Client: An exposed methionine sits in the middle of this site on the glutaredoxin domain of human mitochondrial glutaredoxin-2. How does the starting minibinder meet it?

Target: VNQIQETISDNCVVIFSKTSCSYCTMAKKLFHDMNVNYKVVELDLLEYGNQFQDALYKMTGERTVPRIFVNGTFIGGATDTHRLHKEGKLLPLVHQCYLKK

Starting binder: SAIYRTLAMMRSYATDIRSDLRSGEIPPDDAETLIDFIGDSLEAVERKMAAAGGAGVSEASRALYKLVRRMVEDLRAEIKARLEEERRRNQ

Structure prediction before any mutation:
């Protein structure tokens, strides 16, 4: 939990992901196509990945990947993120990271 | 090639969306959101293929493009039918 909080505080966009997950890759492609830098934490490559998923479940309500944070705030999984983009709301959220003093 | 690899990834995404839609793991309106993203990506690939011209794009890439295009079209139709069926059942 403490490591999760530090990561989402230090990086505008954080994707908690698994390397084998198509929806995770779709989310990465979305931010890539937007020219937005993003931090990826690949849970299936971590020694304590299950403990990360347990903490993410407590924070977000689901163990599923991806779990995506923008500006320290959980914005959802793959579908939620793509919906924000379709509605024109995702890029403004990312821009808030660069407007902070 | 970069075009071929992009199309192969898009085929994989569409396959997973279709599987999850049919198993009930995602609802039809979520599947619609995801397939719309694939559709937009496919349009971008088509523009790259057109800019490269016939000699610059392999036949394998063109065949895969047509396959993925058909998958997206079919899946959109399936999603629409499921959404209409849900409306009828909720009346």
């Amino acid at each position: 939990v403490n490591q999760i909080q530090e990561t989402i505080s230090d990086n505008c966009v954080v994707i908690f992901s698994k390397t084998s997950c198509s929806y995770c890759t779709m989310a990465k492609k979305l931010f890539h196509d937007m020219n937005v830098n993003y931090k990826v934490v690949e849970l299936d490559l971590l020694e304590y990945g299950n403990q990360f998923q347990d903490a993410l479940y407590k924070m977000t309500g689901e163990r599923t990947v991806p779990r995506i944070f923008v500006n320290g705030t959980f914005i959802g999984g793959a579908t939620d993120t793509h919906r924000l983009h379709k509605e024109g709301k995702l890029l403004p959220l990312v821009h808030q990271c660069y407007l902070k003093k | 090639s970069a075009i071929y690899r992009t199309l192969a990834m898009m085929r994989s995404y569409a396959t997973d969306i279709r599987s999850d839609l049919r198993s009930g793991e995602i609802p039809p309106d979520d599947a619609e959101t995801l397939i719309d993203f694939i559709g937009d990506s496919l349009e971008a690939v088509e523009r790259k293929m057109a800019a490269a011209g016939g000699a610059g794009v392999s036949e394998a890439s063109r065949a895969l493009y047509k396959l993925v295009r058909r998958m997206v079209e079919d899946l959109r139709a399936e999603i629409k039918a499921r959404l209409e069926e849900e409306r009828r059942r909720n009346q």

Consultant: Binder Tyr13, Ile17, Leu34, Phe37 and Ile38 surround that residue, target Met26, while binder Asp30 and Asp36 form salt bridges with target Arg83 and Lys86. Every structure and outcome here is computed, not measured. Each variant is compared with the template, the best design so far.

Client: What does Thr6Glu do in the first helix?

Consultant: It ranks slightly higher and becomes the template. Threonine has no steady target contact, whereas the longer, negatively charged glutamate forms a salt bridge with target Lys29.

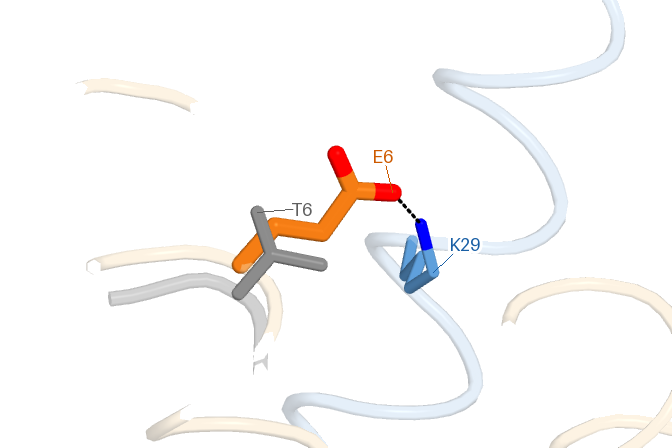
Thr6Glu beside target Lys29, with the old side chain gray, the new one orange and target residues blue. Only one of the repeated predictions is pictured each time, with dashes for its possible hydrogen bonds; a bond that most other predictions lack is treated as absent in the text.

Client: And Thr33Tyr with Asp36Gln, in the second helix?

Consultant: The pair is a slight predicted loss and is dropped. Threonine lies against target Thr79, His82 and Arg83, hydrogen bonding to the last; tyrosine instead meets Arg83 and Lys86. Neutral glutamine gives up the Lys86 salt bridge. Either swap could be responsible.

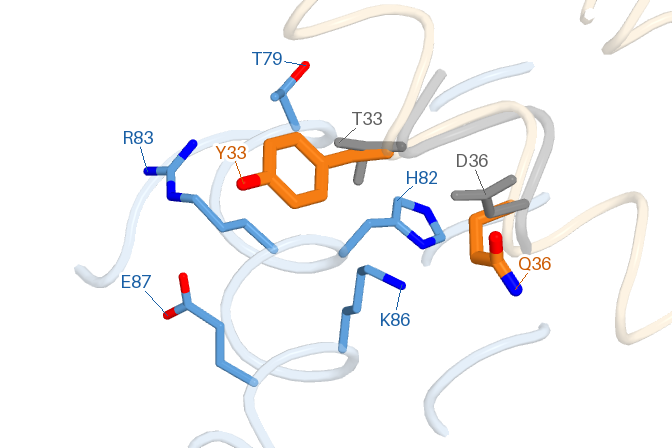
Thr33Tyr and Asp36Gln with target Thr79, His82, Arg83 and Lys86.

Client: What about Glu6Gln?

Consultant: It ranks lower, so Glu6 stays. Glutamine is similar in size but uncharged, and the bridge to target Lys29 disappears, suggesting that charge is what counts here.

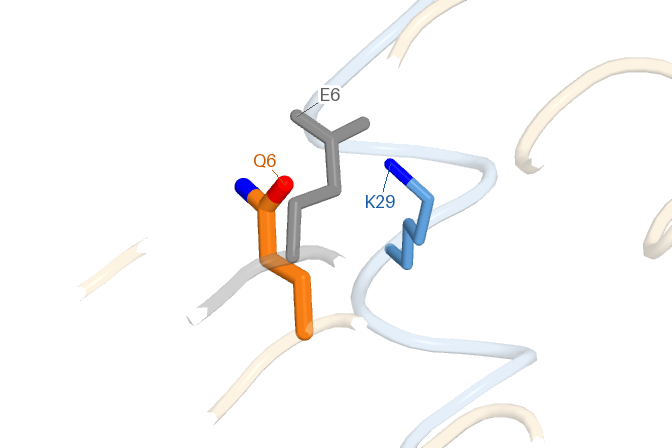
Glu6Gln with target Lys29.

Client: How does Thr33Val fare?

Consultant: It is predicted to bind better and joins the template. Valine replaces the hydroxyl with a methyl, losing the hydrogen bond to target Arg83 but still resting against that residue and His82. A compact nonpolar group probably suits the histidine ring and arginine's hydrocarbon stem.

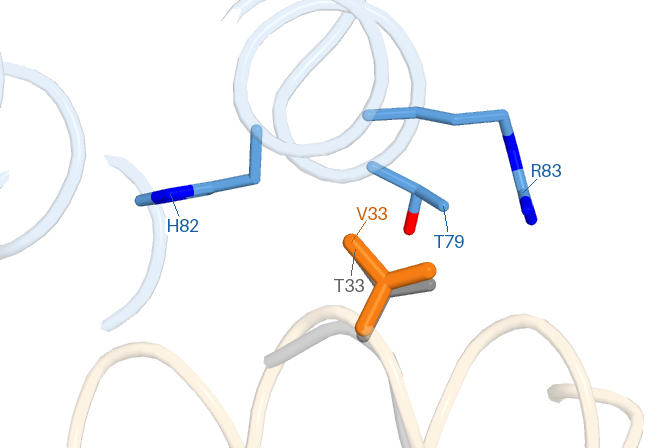
Thr33Val with target Thr79, His82 and Arg83.

Client: What happens with Ile26Leu, in the binder's loop?

Consultant: The ranking is about level, and Ile26 stays. Isoleucine only grazes target Tyr23, and leucine brushes Tyr23 and Thr79 just as lightly.

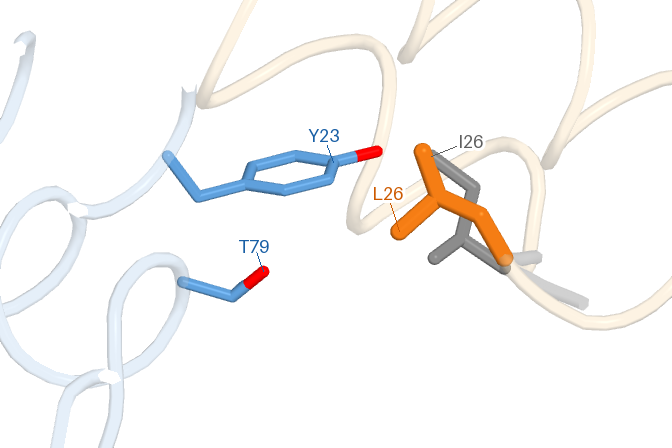
Ile26Leu with target Tyr23 and Thr79.

Client: And Asp20Trp, in the first helix?

Consultant: The calculation strongly disfavors it. Aspartate hydrogen bonds to target Tyr23. Tryptophan spreads across target Ser22, Tyr23 and Met26 without that bond, while binder Leu34 loses contact with Tyr23 and Phe37 with Met26. The ring may be displacing its neighbors as well as costing a polar interaction.

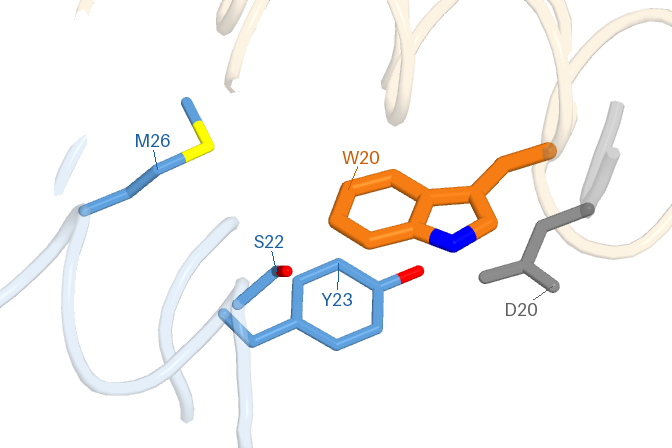
Asp20Trp with target Ser22, Tyr23 and Met26.

Client: Back in the loop, what does Ile26Thr do?

Consultant: It makes no real difference to the prediction, so the template stands. Smaller, polar threonine skims target Tyr23 much as isoleucine does, which suggests a tolerant position at the rim.

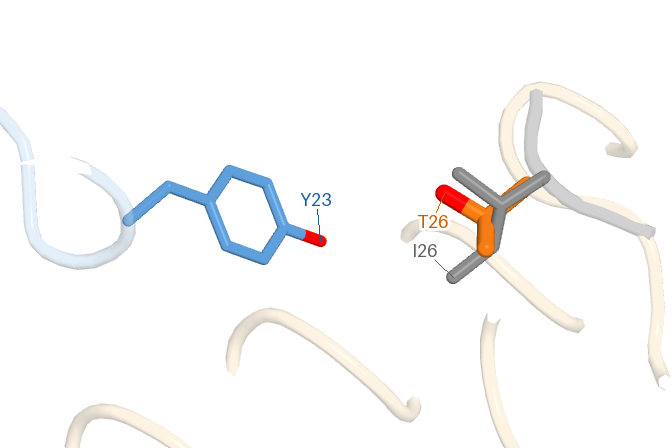
Ile26Thr with target Tyr23.

Client: How about Val33Ala?

Consultant: That comes out behind in the prediction. Alanine keeps valine's contact with target His82 but loses Arg83, probably because it is too short. A new salt bridge from binder Glu32 to target Lys86 does not compensate.

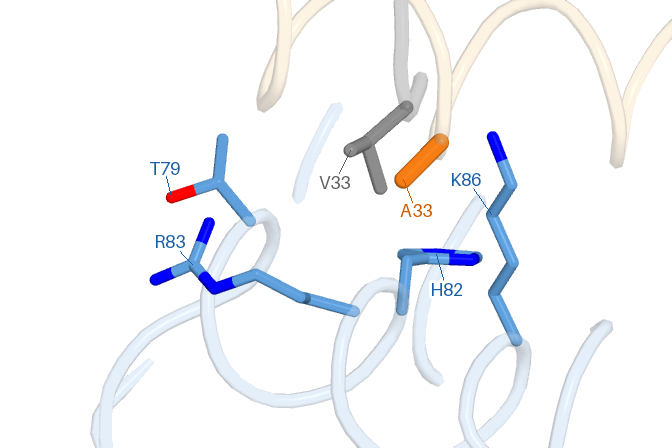
Val33Ala with target Thr79, His82, Arg83 and Lys86.

Client: And Met9Lys, in the first helix?

Consultant: It probably ranks lower, and Met9 stays. In the template, this methionine leans on target Thr25 and Met26, whereas lysine finds no lasting partner. Its charged tip may prefer water to that patch.

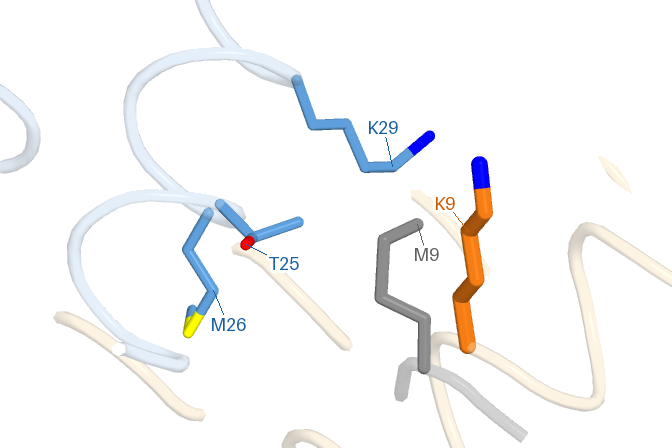
Met9Lys with target Thr25, Met26 and Lys29.

Client: Further along that helix, what about Asp16Tyr?

Consultant: The two rank about equally, and Asp16 is retained. A hydrogen bond to target Ser22 gives way to packing against the same residue, apparently an even trade.

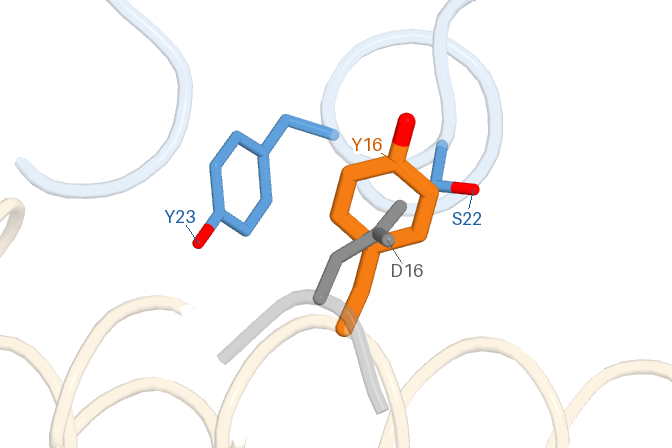
Asp16Tyr with target Ser22 and Tyr23.

Client: What does Val33His give?

Consultant: A large predicted loss. Histidine contacts target Arg83 and Lys86 but leaves His82, as tyrosine does. A ring seems to fit poorly where valine sits, though the contacts don't explain why this loss is so much larger than the tyrosine variant's.

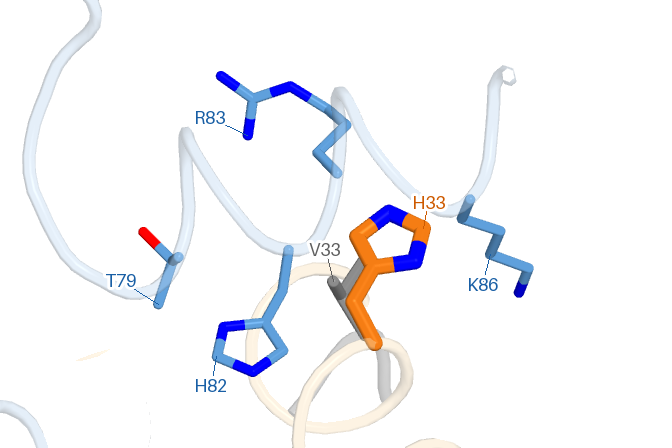
Val33His with target Thr79, His82, Arg83 and Lys86.

Client: And Ser12Thr with Tyr13Trp, in the first helix?

Consultant: This variant comes out ahead in the prediction, and both swaps enter the template. Position 12 hardly reaches target Ser22 either way. Tyrosine contacts target Ser22, Tyr23 and Met26; the broader tryptophan covers Ser22, Thr25, Met26 and Lys29 and hydrogen bonds to Thr25. That wider coverage may help, but neither swap is tested alone.

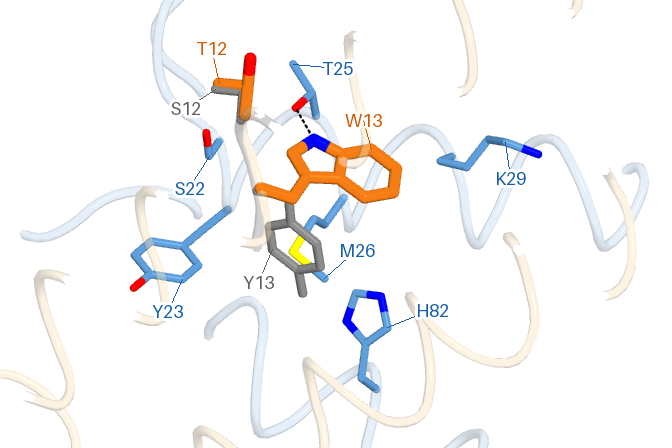
Ser12Thr and Tyr13Trp with target Ser22, Tyr23, Thr25, Met26 and Lys29.

Client: What about Phe37Thr with Ile38Lys, in the second helix?

Consultant: The pair is predicted to bind far worse. Phenylalanine spans target Met26, Lys29, Leu30 and His82, while threonine reaches only His82. Lysine still touches Met26, as isoleucine does, but brings charge to a nonpolar patch. Binder Leu34 also loses Met26. Together the swaps probably disrupt the interface's hydrophobic center.

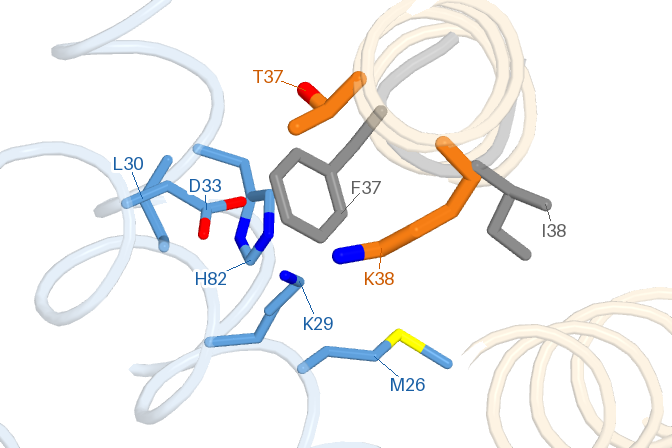
Phe37Thr and Ile38Lys with target Met26, Lys29, Leu30 and His82.

Client: And Lys66Glu with Arg69Lys, in the third helix?

Consultant: The prediction is essentially unchanged, and neither is kept. These positions make no steady contact with the target before or after.

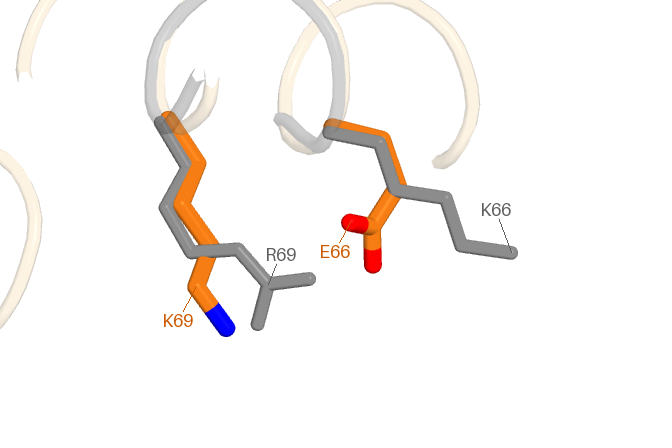
Lys66Glu and Arg69Lys, with no target residue close enough to draw.

Client: Which design ranks highest overall?

Consultant: The one carrying Thr6Glu, Ser12Thr, Tyr13Trp and Thr33Val. It ranks far higher than the start, and its interface is predicted with confidence.

Final binder: SAIYRELAMMRTWATDIRSDLRSGEIPPDDAEVLIDFIGDSLEAVERKMAAAGGAGVSEASRALYKLVRRMVEDLRAEIKARLEEERRRNQ

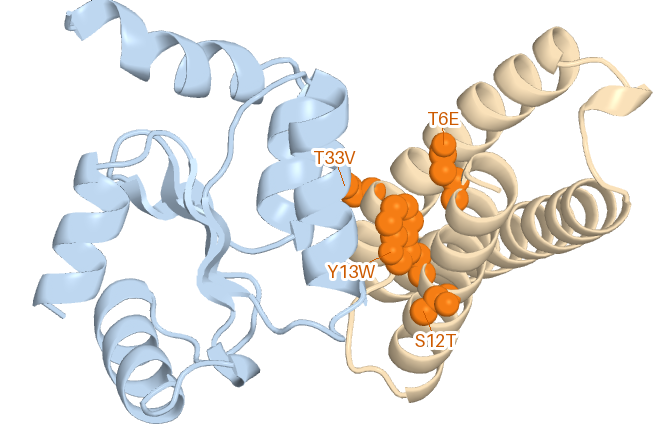
The final complex, target pale blue and binder pale orange, with side chains that differ from the start as orange spheres.

Client: So what does this target want from a binder?

Consultant: The predictions favor a nonpolar cluster around target Met26, made of aromatic Trp13 and Phe37 with aliphatic Ile17, Leu34 and Ile38, and probably methionine nearby at binder position 9. At binder position 33 they favor compact, branched valine against target Thr79, His82 and Arg83.

Around that center, the favored design uses acidic side chains: Asp20 hydrogen bonds to target Tyr23, and Asp30 and Asp36 pair with target Arg83 and Lys86. Glutamate is preferred at position 6, although its bridge to target Lys29 is not among the final model's contacts. Binder positions 16, 26, 66 and 69 tolerate the swaps tried.

The calculation disfavors tryptophan at 20, alanine or histidine at 33, and replacing the nonpolar pair at 37 and 38 with polar and charged side chains.